User: An arginine on a loop beside a largely hydrophobic helical surface stands out in this site. The target is a nucleotidyl transferase of the AbiEii/AbiGii toxin family from Mycobacteriaceae, and the design is a 77-residue minibinder.

Target: MEQLPGFLGEVAAVVLPALETLDIALAGGNGLRAHGVTTRPSNDLDTYSASFETAIYEQAGQLVLDAARAAGWNAELEIASDWFRGITIWRPGTNPERDSVGIDIGQEYRTRSAQRMARGGLVMDLDDISAGKCRALCDRREAHDFADVACLLTHPGWNLDRLYANAKTAVPKLSPA

Starting binder: RRRLRKRLGEDEREFLEDMRENAEEYKEEMVEAGLAFYELFGDLVGGEDYEEYEEYIREQAEEYMAELAAELEEENR

The predicted pose of the binder on its target:
């Protein structure tokens, strides 16, 4: 499991262990990076719970704010909804519009247990991350999602059949025709 | 959308430089991945025909590669 660099890595080493108590795990582009699939830069930690309990997202948001502030950083809750929290974290004296790390806490299905990272915290199993990428491509179709899928398809042991199987069994939107 | 970090690690810089130097190959890989996805999941996404979807992917790939090239140029200043 590969480490994340720089301030992103420092933030991850603090907030991901805090979120581990709620079984919330890293996925998205930096989850792919943790699995050694890509080295594409990203300032966003995309984390997910499998739960539909709204209280978990409230608790998760507070855990991140508290952990970041205890580490000496500024942290601001930017977005809150029933199953989502978006938080911006930055060093005091820097500009958060340019020099920040974002952490998003959302909801995603899982078929496998998350894996522990070397510096603490959880990362989703690669099969489950791939299913989440398929969901993203169906919903928002952003350029980096296409790039991540292209990268994944060249990763040892990966192909379109595996990607489709993961998406079909893991994401209800894709399962029912 | 948050900006990329100004202090890139060696692997991140190598990735961005490879993408800039090989931009056409990366764009075609993105298009190939998107079209393969459309063939498998197109019934679930609906609405667009193949040609419209390909045009959209190419536009997104161009925009993405241009953004990454600009970020690398800013870092190299």
């Amino acid at each position: 499991m590969e480490q994340l660099p720089g301030f992103l890595g420092e933030v991850a080493a603090v907030v991901l262990p805090a979120l581990e108590t709620l079984d919330i795990a890293l996925a998205g582009g930096n989850g792919l990076r943790a699995h050694g699939v890509t080295t594409r830069p990203s300032n966003d930690l995309d984390t997910y719970s499998a739960s539909f309990e709204t209280a978990i997202y409230e608790q998760a948001g507070q855990l991140v704010l508290d952990a970041a502030r205890a580490a000496g950083w500024n942290a601001e809750l930017e977005i809150a909804s029933d199953w989502f929290r978006g938080i911006t974290i930055w060093r005091p004296g820097t500009n958060p519009e340019r020099d920040s790390v974002g952490i998003d806490i959302g909801q995603e299905y899982r078929t496998r247990s998350a894996q522990r990272m070397a510096r603490g915290g959880l990362v989703m199993d690669l099969d489950d991350i791939s299913a989440g990428k398929c969901r993203a491509l169906c919903d928002r179709r952003e350029a980096h999602d296409f790039a991540d899928v292209a990268c994944l398809l060249t990763h040892p042991g990966w192909n379109l059949d595996r990607l489709y199987a993961n998406a079909k069994t893991a994401v209800p939107k894709l399962s029912p025709a | 959308r948050r900006r990329l970090r100004k202090r890139l690690g060696e692997d991140e810089r190598e990735f961005l430089e490879d993408m800039r130097e090989n931009a056409e190959e990366y764009k075609e890989e993105m298009v190939e991945a998107g079209l393969a996805f459309y063939e498998l999941f197109g019934d679930l996404v609906g609405g667009e025909d193949y040609e419209e979807y390909e045009e959209y992917i190419r536009e997104q790939a161009e925009e993405y590669m241009a953004e990454l090239a600009a970020e690398l140029e800013e870092e190299n200043r």

How does it sit?

Expert: All structures and outcomes here are computed, not measured. The binder's two helices cover the target's Arg141 and the surface around Cys138, Phe146 and Tyr164. Its N-terminal loop runs along the target's Pro41 to Asp44.

User: The first step changes binder arginine 2 to glutamate and leucine 4 to isoleucine. Is that a better binder?

Expert: Yes, it is predicted to be, and it becomes the working design. Position 2 loses its hydrogen bonds and its salt bridge to target Asp44, and Ile4 leaves target Pro41. Neither loss explains the gain, though a new salt bridge from binder Asp11 to target Arg33 may contribute.

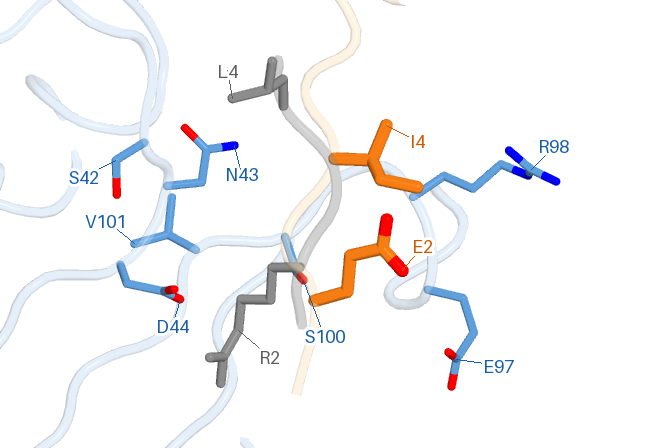
Arginine 2 to glutamate and leucine 4 to isoleucine near target Asn43 and Asp44, with old side chains gray, new ones orange and target residues blue. In every panel, a dashed line is a polar contact in that particular model; the text goes by what most predictions agree on, which may be fewer bonds.

User: With isoleucine 4 to glutamine and leucine 16 to phenylalanine, does binding match, exceed or fall short of the working design's?

Expert: It falls short in the prediction. Ile4 only grazes target Asp99, while Leu16 rests against target Pro41. A larger ring might crowd that proline, but the variant cannot be placed reliably, so the cause is uncertain.

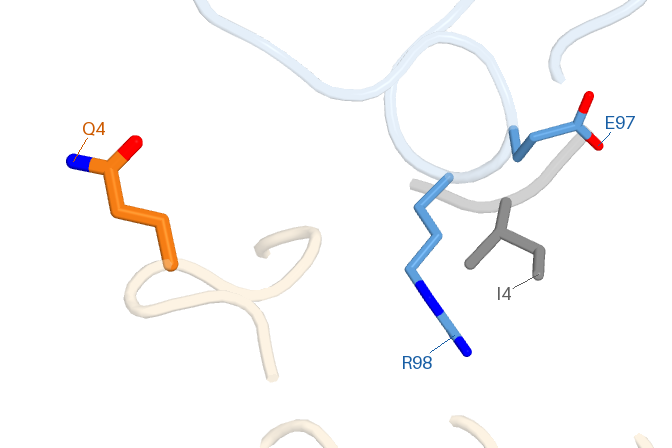
Isoleucine 4 to glutamine, overlaid on the earlier pose near target Glu97 and Arg98.

User: What do glutamate 2 to tyrosine, phenylalanine 41 to asparagine and tyrosine 64 to phenylalanine do?

Expert: They greatly weaken predicted binding, leaving no dependable placement. In the working design, Glu2 has no steady partner, Tyr64 meets target Ala143, His144 and Ala147, and Phe41 meets target Tyr164, Ala167 and Leu174. Putting a small polar amide in that last hydrophobic patch is a plausible cause.

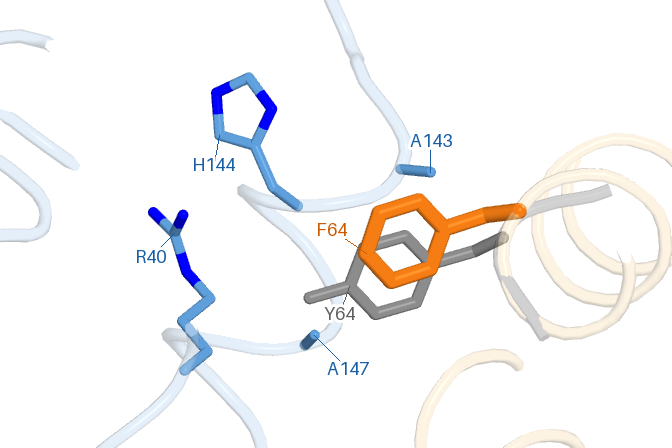
Tyrosine 64 to phenylalanine, overlaid on the earlier pose near target Ala143, His144 and Ala147.

User: Are lysine 6 to arginine, leucine 8 to phenylalanine and valine 45 to leucine likely to hurt?

Expert: No, they are predicted to help, and all are kept. Previously unengaged, position 6 now brushes target Arg98. Phe8 stays on target Pro41, and Leu45 stays on target Cys138 while losing a backbone hydrogen bond to Arg141. The larger hydrophobic side chains may cover these spots better.

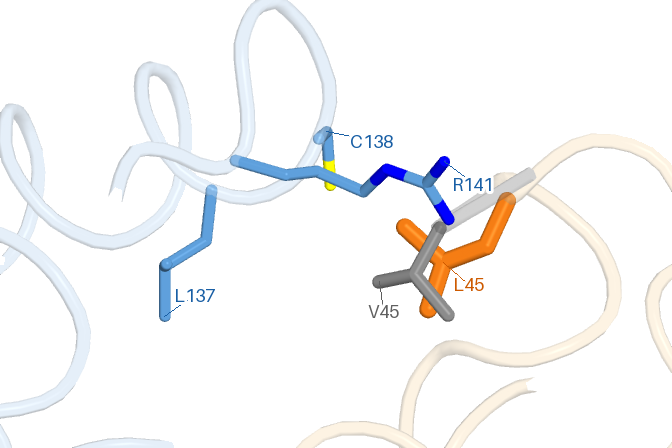
Valine 45 to leucine beside target Leu137, Cys138 and Arg141.

User: Do glycine 9 to aspartate and tyrosine 53 to tryptophan make a better binder?

Expert: Yes, by prediction, and both carry forward. Where glycine had no partner, Asp9 touches target Pro5 and forms a salt bridge with Arg33, which binder Asp11 gives up. Trp53 keeps tyrosine's contacts with target Arg141 and Phe146, and its broader ring may suit their flat groups.

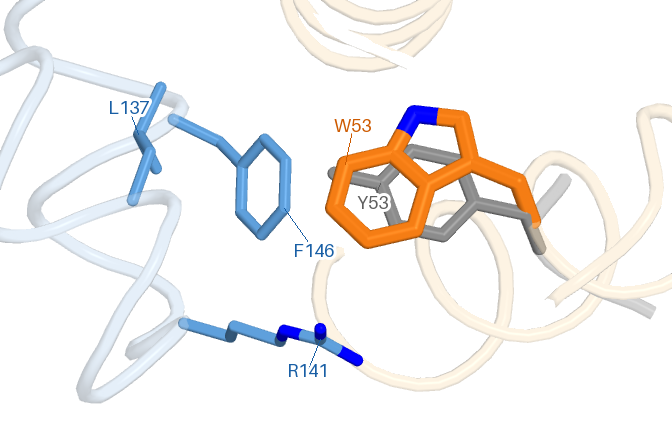
Tyrosine 53 to tryptophan beside target Arg141 and Phe146.

User: Is binding retained with phenylalanine 15 to methionine and phenylalanine 37 to valine?

Expert: No, predicted binding falls far short. Met15 keeps target Thr39 and Arg40 but loses Pro41. Val37 keeps target Leu137 but loses Cys134 and Cys138, suggesting that valine is too short to fill this hydrophobic patch. Either lost ring could matter.

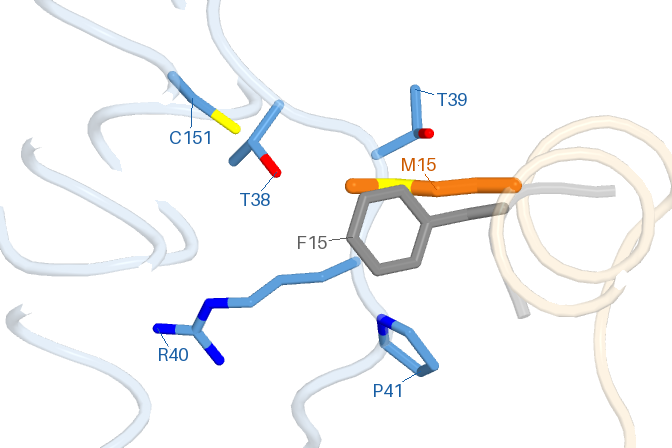
Phenylalanine 15 to methionine beside target Thr39, Arg40 and Pro41.

User: What do phenylalanine 8 to tryptophan and leucine 44 to methionine do?

Expert: They weaken modelled binding. Trp8 loses hold of target Pro41, perhaps because it is too bulky there. Met44 trades target Cys138 and Leu174 for Val171, and the two effects cannot be separated.

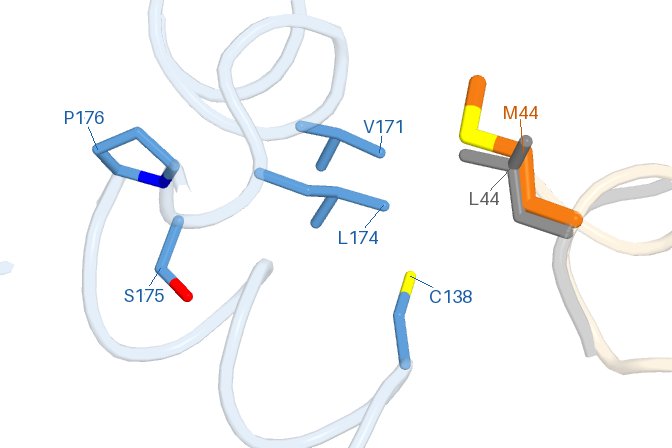
Leucine 44 to methionine near target Cys138, Val171 and Leu174.

User: Would phenylalanine 15 to tyrosine and leucine 40 to valine hurt the interaction?

Expert: No, they are expected to help, and they join the working design. Tyr15 keeps target Thr39 and Arg40, and Val40 keeps target Tyr164, but they lose Pro41 and Leu160 respectively. Methionine 15 also loses Pro41, so that contact seems dispensable for this position. The gain may come from binder Glu2, which now forms a salt bridge with target Arg40 and a hydrogen bond with Ser42.

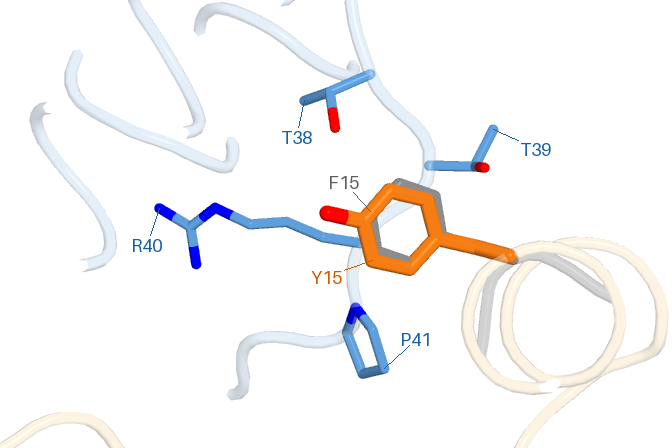
Phenylalanine 15 to tyrosine beside target Thr39, Arg40 and Pro41.

User: Is the binder better with glutamate 12 to aspartate and leucine 44 to glutamate?

Expert: No, it is predicted to be much poorer. Asp12 keeps the salt bridge to target Arg33 and the contact with Pro41, though it no longer lies against the arginine. Glu44 still touches target Leu174, but a charge in these oily surroundings may be costly, since it must shed water.

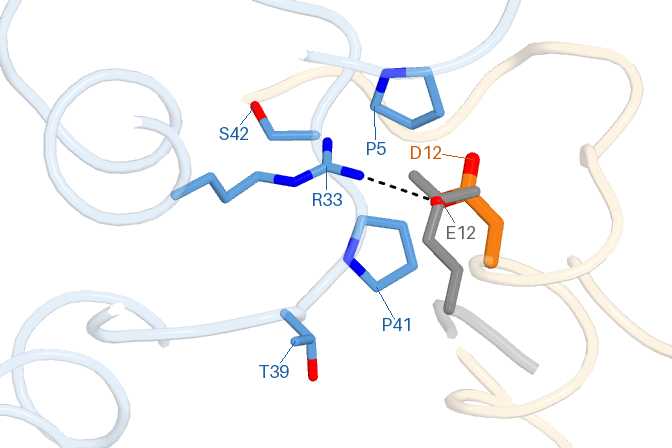
Glutamate 12 to aspartate beside target Arg33 and Pro41.

User: Do arginine 5 to leucine and glutamine 60 to asparagine match, exceed or fall short of the working design?

Expert: They fall short in computed binding. Leu5 extends arginine's contact with target Asn43 to Pro41 and Ser42. Asn60 stays against target Ala143 and adds a hydrogen bond to its backbone. These gains leave the decline unexplained, although binder Ala36 loses a hydrogen bond to target Tyr164.

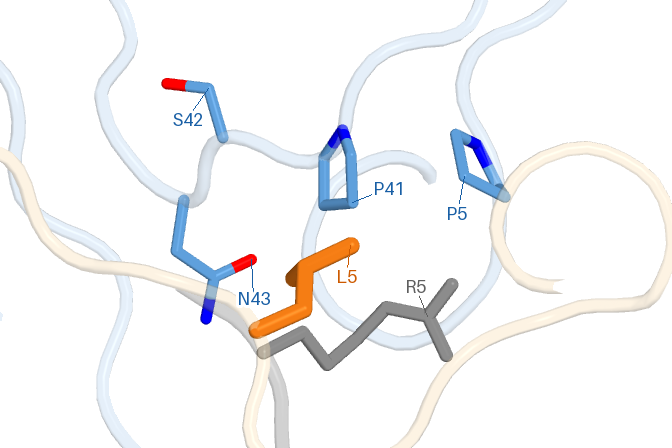
Arginine 5 to leucine beside target Pro41, Ser42 and Asn43.

User: What do leucine 45 to tryptophan and glutamate 48 to aspartate do?

Expert: They lower predicted binding. Trp45 spreads from target Cys138 onto Leu137 and Arg141, while binder Phe37 loses Cys138. Asp48 drops the salt bridge to target Arg141, probably because it is a carbon shorter. Crowding or lost reach could be responsible.

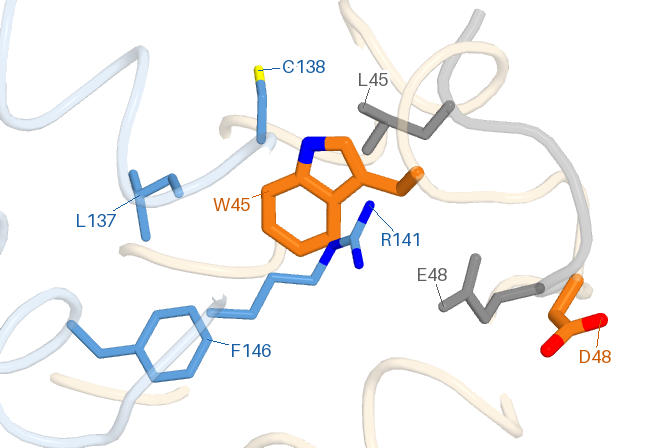
Leucine 45 to tryptophan and glutamate 48 to aspartate near target Cys138 and Arg141, with the old binder overlaid on the new pose.

User: Are arginine 3 to lysine, isoleucine 4 to valine and isoleucine 57 to arginine likely to hurt?

Expert: Yes, badly, in the prediction, and the binder shifts position. Arg3 has a salt bridge to target Asp44 and hydrogen bonds to Asn43, Thr88 and Ser100, none of which lysine keeps. Val4 moves from target Pro41 to Thr94. Arg57 retains target Phe146 and bonds to the Arg141 backbone, but brings like charges together.

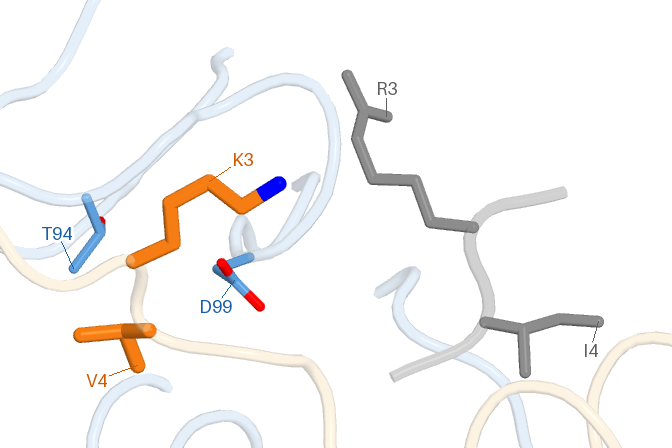
Arginine 3 to lysine and isoleucine 4 to valine near target Thr94 and Asp99, with the old binder overlaid on the new pose.

User: Do phenylalanine 8 to leucine, tyrosine 56 to glutamate and glutamine 60 to lysine give a better binder?

Expert: Yes, in the model, and all are adopted. Leu8 keeps target Pro41. Glu56 trades tyrosine's contact with target Phe146 and its hydrogen bond to the Arg141 backbone for a salt bridge to that arginine. Lys60 stays on target Ala143 and takes over both vacated contacts, so the pair may complement each other.

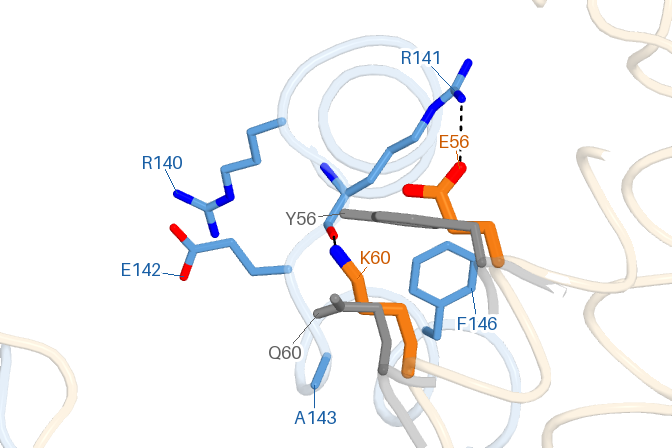
Glutamine 60 to lysine and tyrosine 56 to glutamate around target Arg141, Ala143 and Phe146.

User: Is binding retained with arginine 3 to tyrosine and phenylalanine 41 to arginine?

Expert: No, it is predicted to fall far short. Arg3 by now only skims target Asn43, so Tyr3's lack of contacts seems minor. The likelier cause is Arg41, which abandons target Cys134, Leu163, Tyr164 and Ala167 for Cys138, close to the like charge of target Arg141.

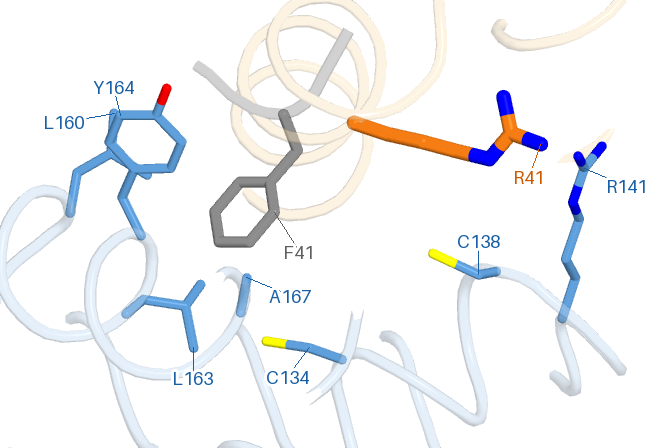
Phenylalanine 41 to arginine near target Cys138, Arg141 and Tyr164.

User: What do glycine 42 to proline and asparagine 76 to leucine do?

Expert: They weaken predicted binding, although neither position has a steady target contact before or after. Proline may distort the first helix, and binder Ile4 loses target Pro41, Ser42 and Asn43, but the cause remains unclear.

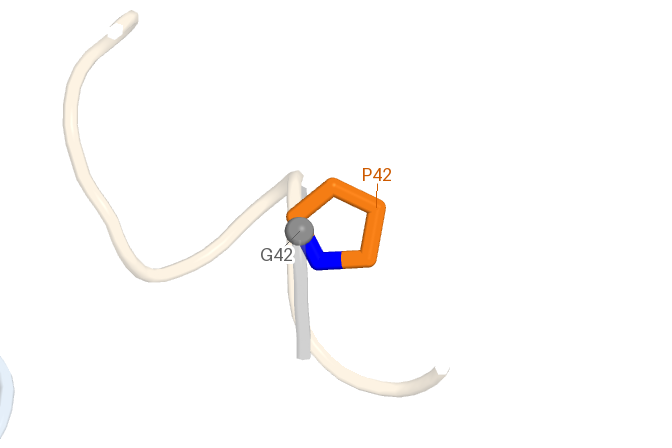
Glycine 42 to proline, with no target residue near enough to draw.

User: Would arginine 5 to methionine, leucine 45 to alanine and lysine 60 to tyrosine hurt?

Expert: Yes, a large loss is predicted. Met5 loses arginine's salt bridge to target Glu97 and its backbone hydrogen bonds to Asn43, Asp99 and Ser100. Ala45 gains a backbone bond to target Arg141 but leaves Cys138. Tyr60 preserves lysine's contacts, so the other two replacements are more suspect.

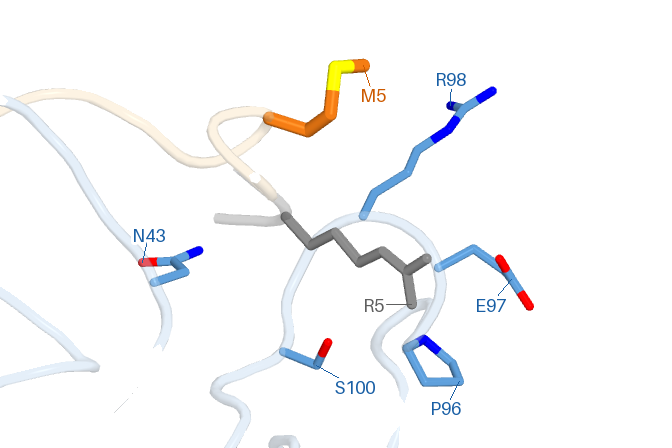
Arginine 5 to methionine near target Asn43, Glu97 and Ser100.

User: Do alanine 36 to glutamine, phenylalanine 41 to methionine and leucine 44 to alanine make a better binder?

Expert: No, the two are predicted to be on par, so the working design stands. Gln36 contacts target Leu160 more fully than alanine does. Met41 keeps target Tyr164 and Ala167, exchanging Cys134 and Leu163 for Val171 and Leu174. Ala44 trades target Tyr164 and Lys168 for Leu174. Position 41 may therefore need hydrophobic bulk more than a ring.

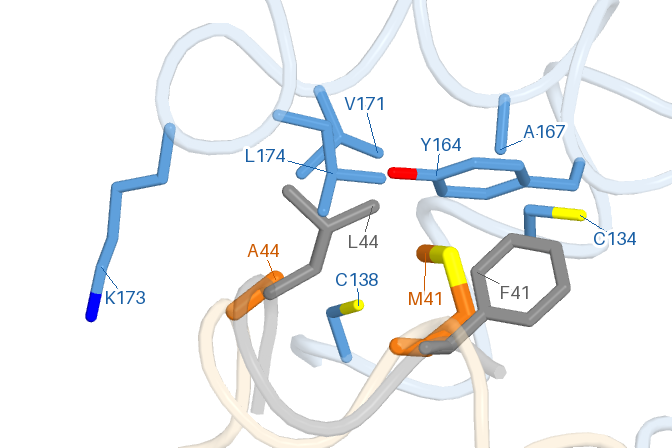
Phenylalanine 41 to methionine and leucine 44 to alanine near target Tyr164, Ala167 and Leu174.

User: Which design is best overall, and what does this target want?

Expert: The working design from step 13, whose interface is confidently modelled and whose predicted binding is far better than the starting binder's.

Final binder: RERIRRRLDEDEREYLEDMRENAEEYKEEMVEAGLAFYEVFGDLLGGEDYEEWEEEIREKAEEYMAELAAELEEENR

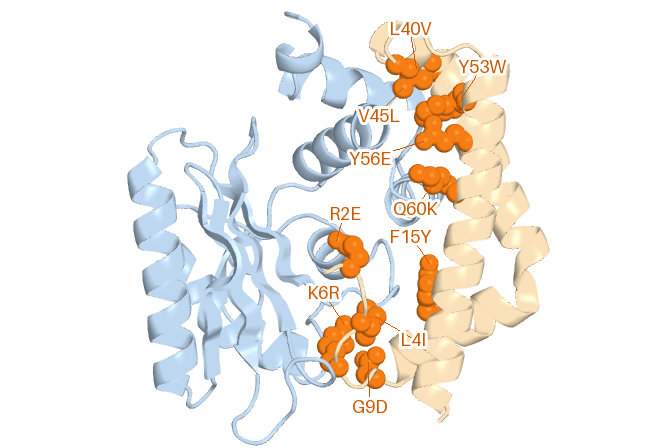
The final complex, with the target pale blue, the binder pale orange and side chains that differ from the start as orange spheres.

Since replacements come in groups, individual preferences are inferences. The predictions favor large hydrophobic side chains at binder positions 37 and 41, covering the target surface from Cys134 to Ala167, with medium-sized Leu45 on target Cys138. Around target Arg141 and Phe146, they favor binder Glu48 and Glu56 for salt bridges, Trp53 and Ile57 for nonpolar contact, and Lys60 for a bond to the backbone. Binder Tyr64 covers target Ala143 to Ala147.

At the other end, they favor acidic binder residues 9 and 12 facing target Arg33, Arg5 reaching target Glu97, leucines 8 and 16 on target Pro41, and a ring at 15 along target Thr39 and Arg40.

They disfavor polar or charged residues at binder position 41, a negative charge at 44, a small side chain at 37, shortened acids at 12 and 48, tryptophan at 8 or 45, and proline at 42.